Nanobody mutations against NusB

The target is the transcription antitermination factor NusB from Erysipelothrix sp.: MIRQNERENAMIYLYQMLVKAEAKIEDILGDDGLLSDDFSGVIDNVLENIRNYRTLLDQQLIDWTFERLGFIEQAILLLALAEQKVLDTPKSVIIDEAIILSKKFSDEDSYKLVNATLDKVIQ

The starting nanobody, numbered sequentially like the target: QVQLQESGGGLVQAGGSLRLSCAASGITSSNNQMAWYRQTPGKQRERIAIITLIGIPEYVDSVKGRFTISRDDAKNTMYLQMNSLIPEDTAVYYCNLEVFTRGGITEFWGRGTQVTVSS

Structure prediction before any mutation:
Amino acid sequence: MIRQNERENAMIYLYQMLVKAEAKIEDILGDDGLLSDDFSGVIDNVLENIRNYRTLLDQQLIDWTFERLGFIEQAILLLALAEQKVLDTPKSVIIDEAIILSKKFSDEDSYKLVNATLDKVIQ
Amino acid sequence: QVQLQESGGGLVQAGGSLRLSCAASGITSSNNQMAWYRQTPGKQRERIAIITLIGIPEYVDSVKGRFTISRDDAKNTMYLQMNSLIPEDTAVYYCNLEVFTRGGITEFWGRGTQVTVSS
């Protein structure tokens, strides 16, 4: 699906930003050229609200905190929240696509956490 | 235009406390992280505390347990509570702001505030 590739590129972009922020890497990878217009707006929404989204996600994580998640899981969860706000994507589509991303880029069992968390956070 | 203003530095006896503030203007969203750096003459500027992009405080070992970083997002102001000060803490303390956009990371610095810890 064309939209599926757009989500993938947006997730990778957000993952790279989270890595760069944590590691204090001075090199600029500068790679927003792969973002679609729609998902450029989604990334902007993540950046504008990132601490608020972290707080919301922390409230729903059990035995974990958002900061303890891998950067891929962090990126998937943040992207899903922002996509709902910006693109009005239905909850079931957001969750299904987040599970696909989790299975492709993260540990085999990470999708369970992604599913449970998004089911509680997304209206 | 982003501007950073530090305050709260000064002279204090060893064992004492100071609270630094950094007021940031021109910030409109949470797309940033803020940090305290310090520098003594002849040495590299050292980051000692940060509130990360996702809002988590982190410290270097030399200040853990003595210094506490915090921020008030409504006021766009960051604080550094410095307790149990020692002469080795004498330095110019700088506020640092990194703003994250799709175009990259833009860095801003305050002018610094002197902290002097006497024996």
């Amino acid at each position: 699906m064309i939209r599926q590739n757009e989500r993938e590129n947006a997730m990778i972009y957000l993952y790279q930003m989270l890595v760069k922020a944590e590691a204090k890497i001075e090199d600029i990878l500068g790679d927003d050229g792969l973002l679609s217009d729609d998902f450029s707006g989604v990334i902007d929404n993540v950046l504008e609200n990132i601490r608020n989204y972290r707080t919301l996600l922390d409230q729903q994580l059990i035995d974990w905190t958002f900061e303890r998640l891998g950067f891929i899981e962090q990126a998937i969860l943040l992207l899903a929240l922002a996509e709902q706000k910006v693109l009005d994507t239905p909850k079931s589509v957001i969750i299904d696509e987040a599970i696909i991303l989790s299975k492709k880029f993260s540990d085999e069992d990470s999708y369970k956490l992604v599913n449970a968390t998004l089911d509680k956070v997304i209206q | 235009q982003v501007q950073l203003q530090e305050s709260g530095g000064g002279l204090v006896q060893a064992g004492g406390s100071l609270r630094l503030s950094c007021a940031a203007s021109g910030i409109t969203s949470s797309n940033n992280q803020m940090a305290w750096y310090r520098q003594t003459p002849g040495k590299q500027r050292e980051r000692i505390a940060i509130i990360t992009l996702i809002g988590i405080p982190e410290y270097v070992d030399s200040v853990k347990g003595r210094f506490t970083i915090s921020r008030d997002d409504a006021k766009n102001t960051m604080y550094l509570q410095m307790n149990s000060l020692i002469p080795e803490d004498t330095a110019v303390y700088y506020c640092n702001l990194e703003v994250f956009t799709r175009g990259g990371i833009t860095e801003f610095w305050g002018r610094g505030t002197q902290v002097t810890v006497s024996s």

All structures and binding effects here are computed predictions, not measurements.

1. The first candidate has glutamate in place of the nanobody's Gly55, a CDR2 residue that grazes the target's Arg51 and Arg54. Predicted affinity is lower, and the parent sequence stays. Glu55 forms salt bridges with both arginines, but neighbouring Ile54 loses the target's Glu67, so the charge pairing may come at the expense of the loop's fit.

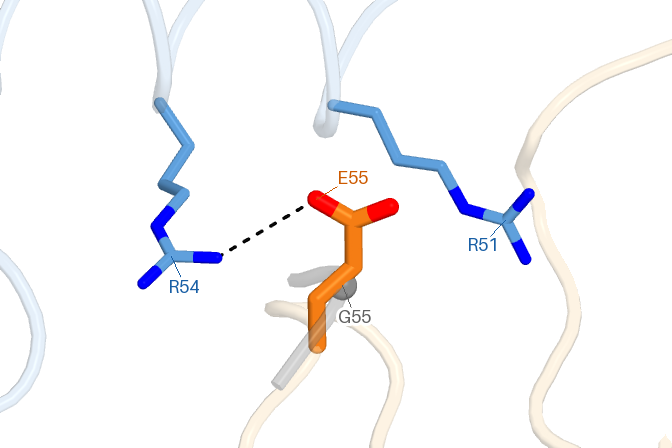
Glutamate in place of Gly55 beside target Arg51 and Arg54, with the old side chain gray, the new one orange and target residues blue. Throughout, dashed lines are the polar contacts of just the one model drawn; the text counts only contacts that most of the models share.

2. Phenylalanine replaces Asn31 in CDR1, and leucine replaces Thr101 in CDR3. Asn31 lies against the target's Leu47, backbone hydrogen-bonded to backbone, while Thr101 brushes target Tyr13 and Leu47. The pair is predicted to be strongly deleterious. No reliable complex emerges; added bulk near Leu47 is a possible cause, but neither mutation can be singled out.

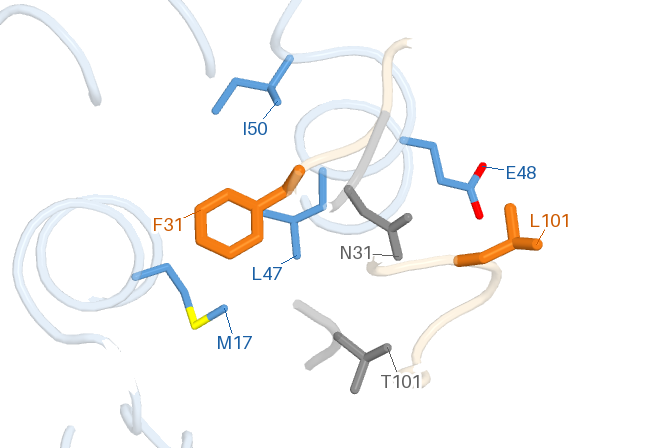
Phenylalanine at 31 and leucine at 101, with target Met17, Leu47, Glu48 and Ile50.

3. This candidate puts methionine in place of Ile54, which rests on target Ile50, Phe66 and Glu67, and glutamate in place of CDR3's Arg102, which forms salt bridges with target Asp32 and Asp44. It underperforms in silico. Met54 reaches the target's Leu18 and Leu78 but gives up Glu67. Glu102 loses the salt bridges and sits near Asp44, making repulsion a plausible contributor.

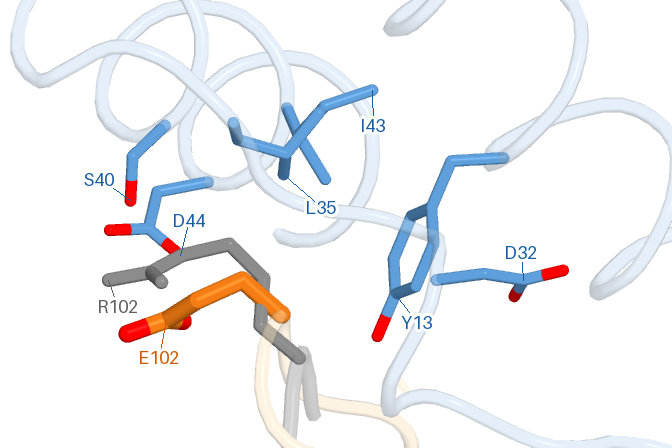
Glutamate in place of Arg102, with target Tyr13, Asp32, Ser40 and Asp44.

4. Arginine goes in for CDR1's Ser29, which touches target Glu48, and phenylalanine for Ile54 on the Ile50 and Phe66 patch. Predicted affinity is essentially unchanged, so the parent sequence stands. Arg29 finds no lasting partner, while Phe54 keeps that patch and adds target Gln74. The site seems to accept a ring without obvious benefit.

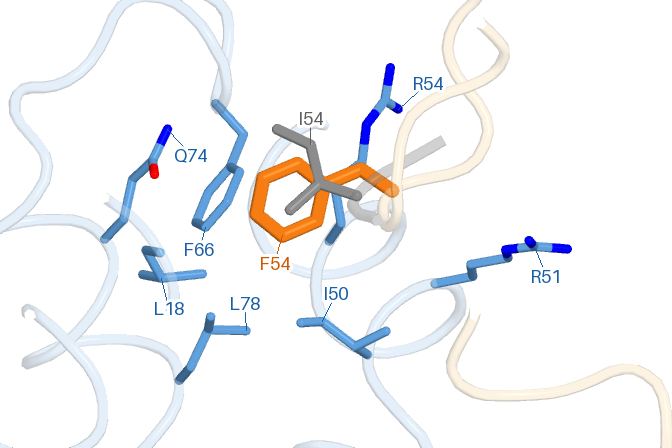
Phenylalanine in place of Ile54, with target Ile50, Arg54, Phe66 and Gln74.

5. Next is valine in place of Phe100, whose ring in CDR3 lies on target Met17 and Ala21. The mutation is predicted to be neutral and is not kept. Val100 only skims the target's Met17 and Leu47, suggesting that the full ring is dispensable here.

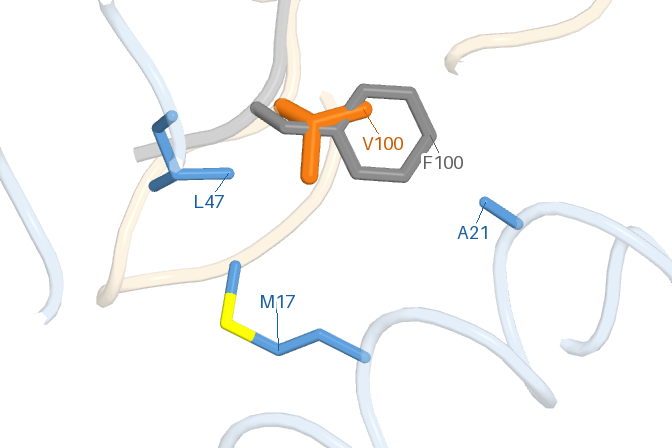
Valine in place of Phe100, with target Met17, Ala21 and Leu47.

6. Phenylalanine alone replaces Thr101, which lightly touches target Tyr13 and Leu47. The modelled interaction is about as strong as before, and threonine stays. The ring makes only glancing contacts, and the backbone hydrogen bond to Tyr13 passes from the nanobody's Arg102 to Gly103. Apparently the ring finds no pocket to fill.

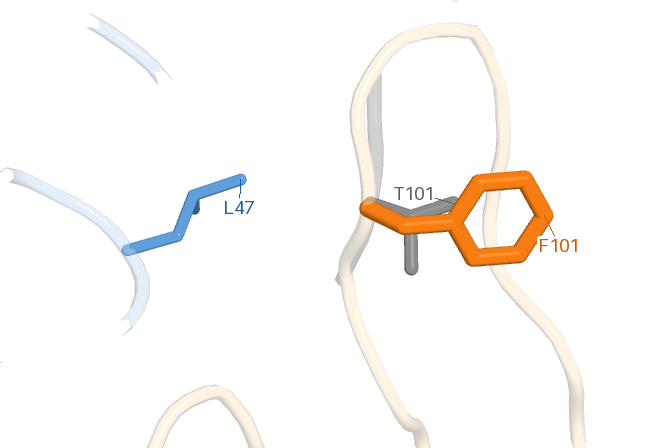
Phenylalanine in place of Thr101, near target Leu47.

7. Here lysine takes the place of CDR2's Leu53, which sits on target Ala21 and Ile50, and tyrosine that of Phe100, on Met17 and Ala21. The candidate is predicted to bind far worse. It has no dependable binding pose. Both mutations bring polar groups to a nonpolar surface, and burying either could be costly.

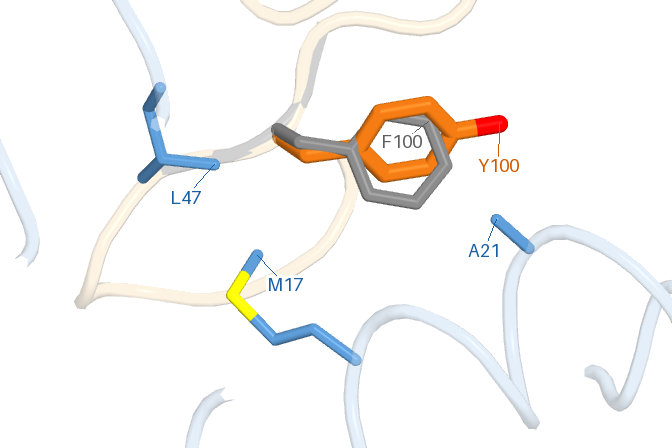
Tyrosine in place of Phe100, laid onto the earlier design's pose, with target Met17, Ala21 and Leu47.

8. Serine replaces Arg102, which contacts target Ser40 and Ile43 as well as pairing with Asp32 and Asp44. Predicted affinity is higher, and this becomes the parent sequence. Ser102 hydrogen-bonds to Asp44 through both side chain and backbone, and retains Ser40, Ile43 and a backbone bond to target Tyr13. Elsewhere, the backbones of Thr52 and Leu53 gain bonds to target Arg51, and Phe100 reaches Leu47. A small polar residue probably lets the nanobody seat better, outweighing the lost salt bridges.

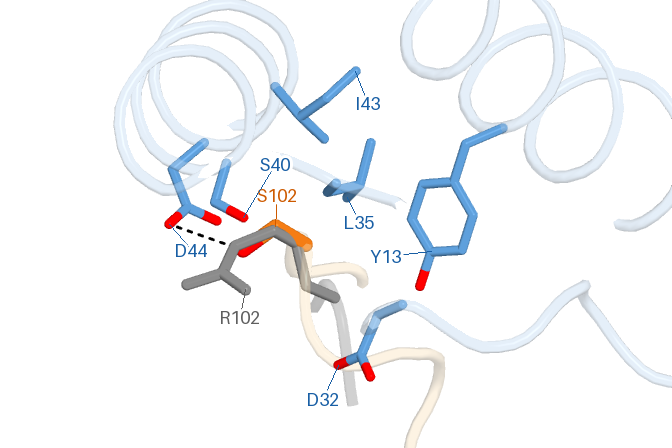
Serine in place of Arg102, with target Tyr13, Asp32, Ser40, Ile43 and Asp44.

9. Valine stands in for Ile105, a CDR3 residue leaning on target Lys20 and Leu29. Predicted binding hardly moves, and isoleucine is retained. The shorter side chain keeps Lys20 but not Leu29, which implies that the latter contact contributes little.

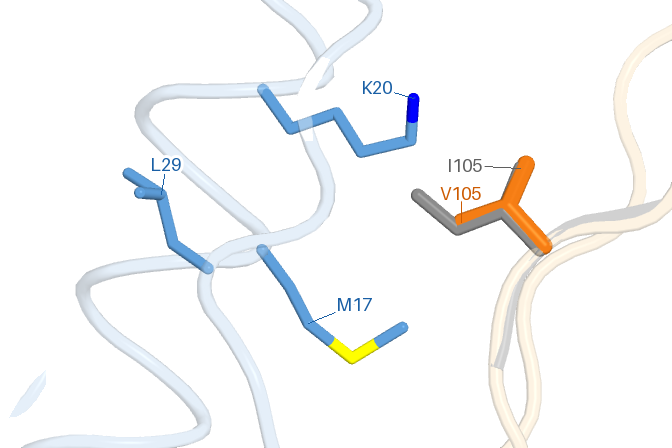
Valine in place of Ile105, with target Met17, Lys20 and Leu29.

10. Leucine now replaces Ile105, on Lys20 and Leu29, while valine replaces Ile54, on target Ile50, Arg54, Phe66 and Glu67. The modelled interaction gets weaker. Val54 no longer lies against Arg54 or Glu67, Leu105 misses Leu29, and the nanobody's Thr52 loses its bond to Arg51. Since losing Leu29 was tolerated in candidate 9, the smaller residue at 54 is the likelier cause, though it is not tested alone.

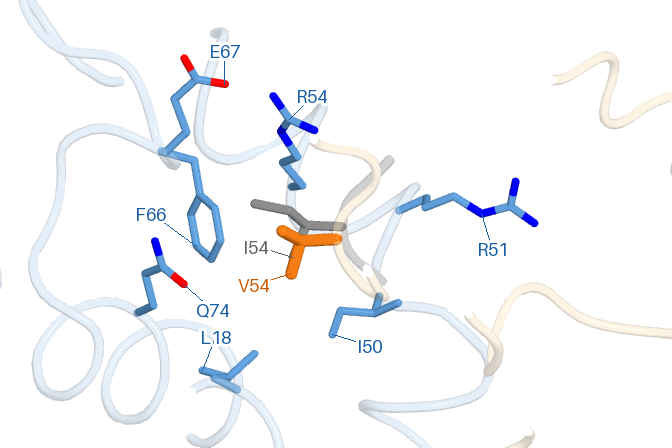
Valine in place of Ile54, with target Ile50, Arg54, Phe66 and Glu67.

11. Asparagine goes in for Thr52 and isoleucine for Leu53. Both original CDR2 residues bond to target Arg51 through their backbones, and Leu53 also covers Ala21 and Ile50. This candidate is predicted to bind worse. Asn52 loses its hydrogen bond, and Ile53 keeps its own but leaves Ala21; either loss could loosen the loop's hold.

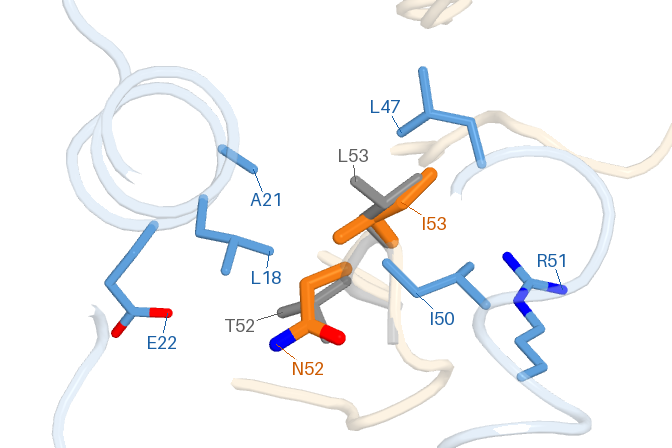
Asparagine at 52 and isoleucine at 53, with target Ala21, Glu22, Ile50 and Arg51.

12. This time isoleucine replaces Thr52, with its backbone bond to Arg51, and arginine replaces CDR3's Gly103, which grazes target Tyr13 and Asp32. The candidate outperforms the parent sequence in silico, and both mutations are carried forward. Ile52 settles against target Glu22, while Arg103 still only grazes Tyr13 and Asp32. Attraction to the acidic Asp32 could help, but no salt bridge appears, and the contacts explain little of the gain.

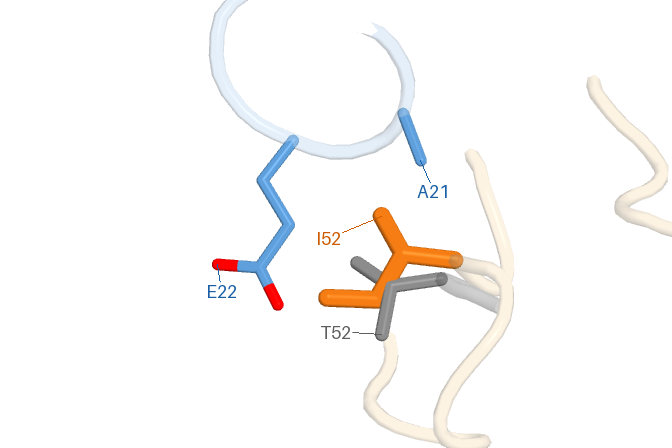
Isoleucine in place of Thr52, with target Ala21 and Glu22.

13. Phenylalanine replaces the lightly engaged Thr101, and tryptophan replaces Ser102, the partner of target Tyr13, Ser40, Ile43 and Asp44. Predicted affinity is much lower. The complex no longer takes a credible arrangement. Phe101 was neutral in an earlier parent sequence, so suspicion falls on tryptophan, which lacks serine's hydroxyl and may be too large and rigid for the site.

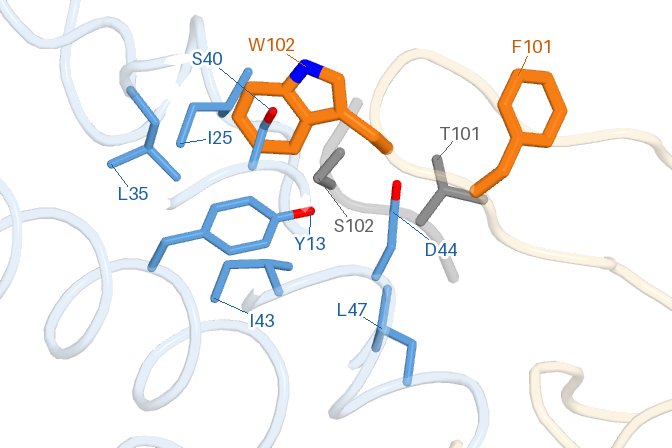
Phenylalanine at 101 and tryptophan at 102, with target Tyr13, Ser40, Ile43, Asp44 and Leu47.

14. Glycine returns in place of Arg103, which is in marginal contact with target Tyr13 and Asp32. The reversion is predicted to be strongly deleterious. Gly103 loses touch with Asp32, and the nanobody's Ile105 slips off Leu29. Arginine therefore matters alongside Ile52, which is not enough by itself. Such small contact changes do not account for the drop; longer-range attraction or a less flexible loop might.

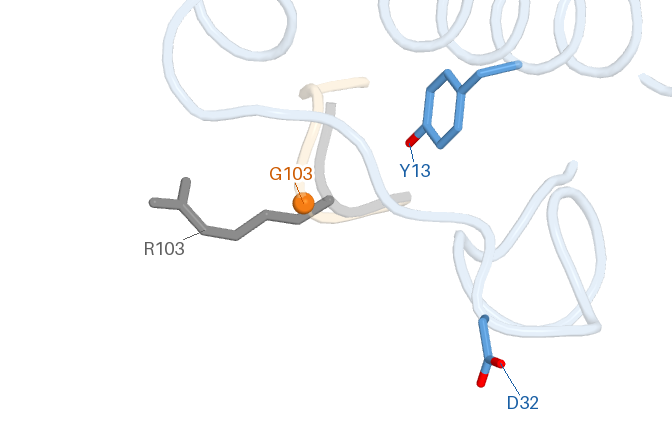
Glycine in place of Arg103, with target Tyr13 and Asp32.

15. Lysine replaces Arg103, near Tyr13 and Asp32, and valine replaces CDR1's Gln33, which lies on target Ala21 and hydrogen-bonds to its backbone. The modelled interaction gets much weaker. Val33 makes no stable contact and Lys103 no longer reaches Asp32, though the nanobody's Glu98 gains a salt bridge with target Lys20. Keeping a positive charge at 103 does not suffice in this pair, but the loss could come from either mutation.

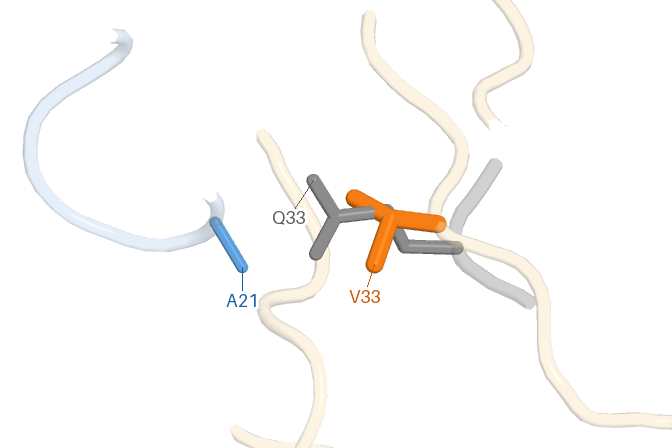
Valine in place of Gln33, beside target Ala21.

16. Methionine alone replaces Asn31, which sits against target Leu47. This candidate is predicted to bind far worse. As with phenylalanine here in candidate 2, no convincing pose is found. Despite its hydrophobic neighbour, the position seems to need something short and polar, perhaps to maintain the shape of CDR1.

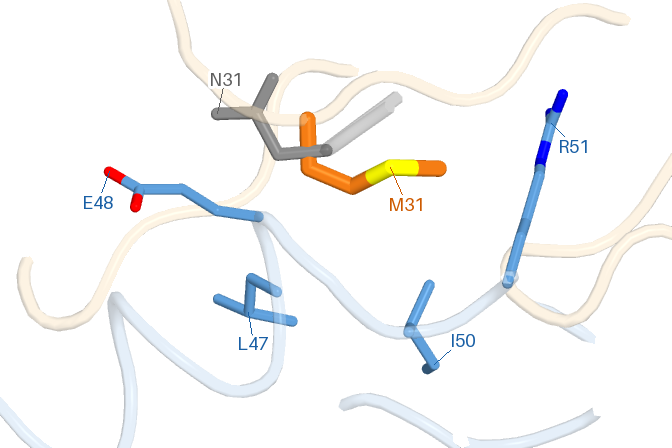
Methionine in place of Asn31, with target Leu47, Glu48, Ile50 and Arg51.

17. Serine goes in for Gly55, beside target Arg51 and Arg54, and tyrosine for Phe100, now on Met17, Ala21 and Leu47. The pair underperforms badly in silico. Again the nanobody has no reliable placement. Both candidates with Tyr100 end this way, hinting that its hydroxyl is unwelcome, but glutamate also fared poorly at 55, so the loss of glycine may contribute.

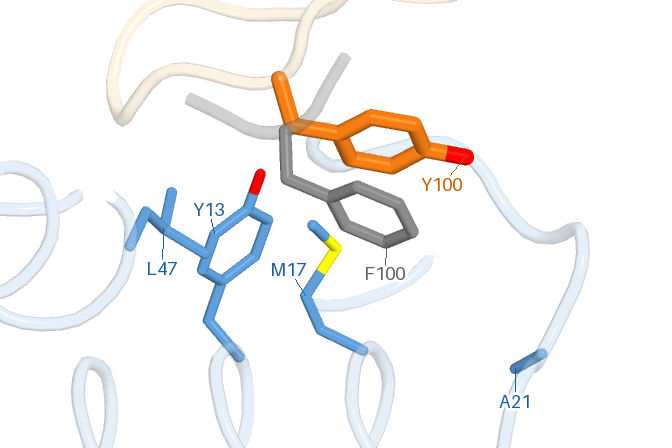
Tyrosine in place of Phe100, with target Tyr13, Met17, Ala21 and Leu47.

The best design is candidate 12, carrying Ile52, Ser102 and Arg103. It is predicted to bind far better than the starting nanobody, with moderate confidence in the modelled interface.

Its sequence is: QVQLQESGGGLVQAGGSLRLSCAASGITSSNNQMAWYRQTPGKQRERIAIIILIGIPEYVDSVKGRFTISRDDAKNTMYLQMNSLIPEDTAVYYCNLEVFTSRGITEFWGRGTQVTVSS

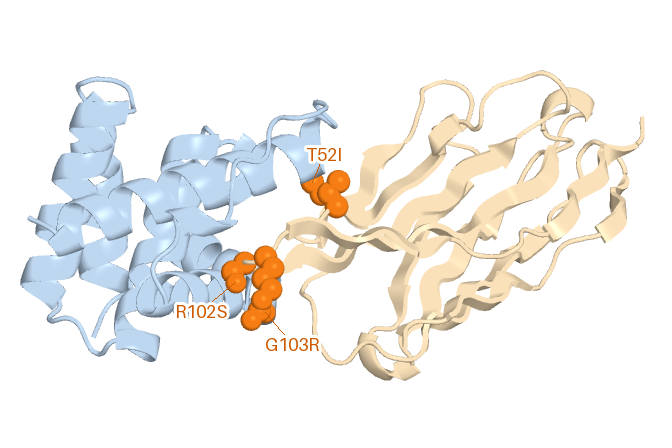
The final complex, with the target pale blue, the nanobody pale orange and side chains that differ from the start as orange spheres.

The predictions favor a binder that covers NusB's nonpolar surface and hydrogen-bonds around it. In CDR2, that means Leu53 on target Ala21 and Ile50, isoleucine or a similarly substantial hydrophobic residue at 54 against target Phe66, and backbone bonds to the target's Arg51 and Arg54. Ile52 rests on target Glu22, though its own benefit is unproven. In CDR3, they favor a nonpolar residue at 100 over target Met17, a small polar serine at 102 to bond with target Asp44, and arginine at 103 near target Asp32. Positions 101 and 105 allow some variation. CDR1 is best left with Asn31 against target Leu47 and probably Gln33 on Ala21.

The models argue against large hydrophobic residues at 31, glutamate at 55 and, with Ile52 present, glycine at 103. Less firmly, since these come only in pairs, they disfavor lysine at 53, tyrosine at 100, and glutamate or tryptophan at 102. Salt bridges alone are a poor guide: adding them at 55 lowers predicted affinity, while giving them up for serine at 102 raises it.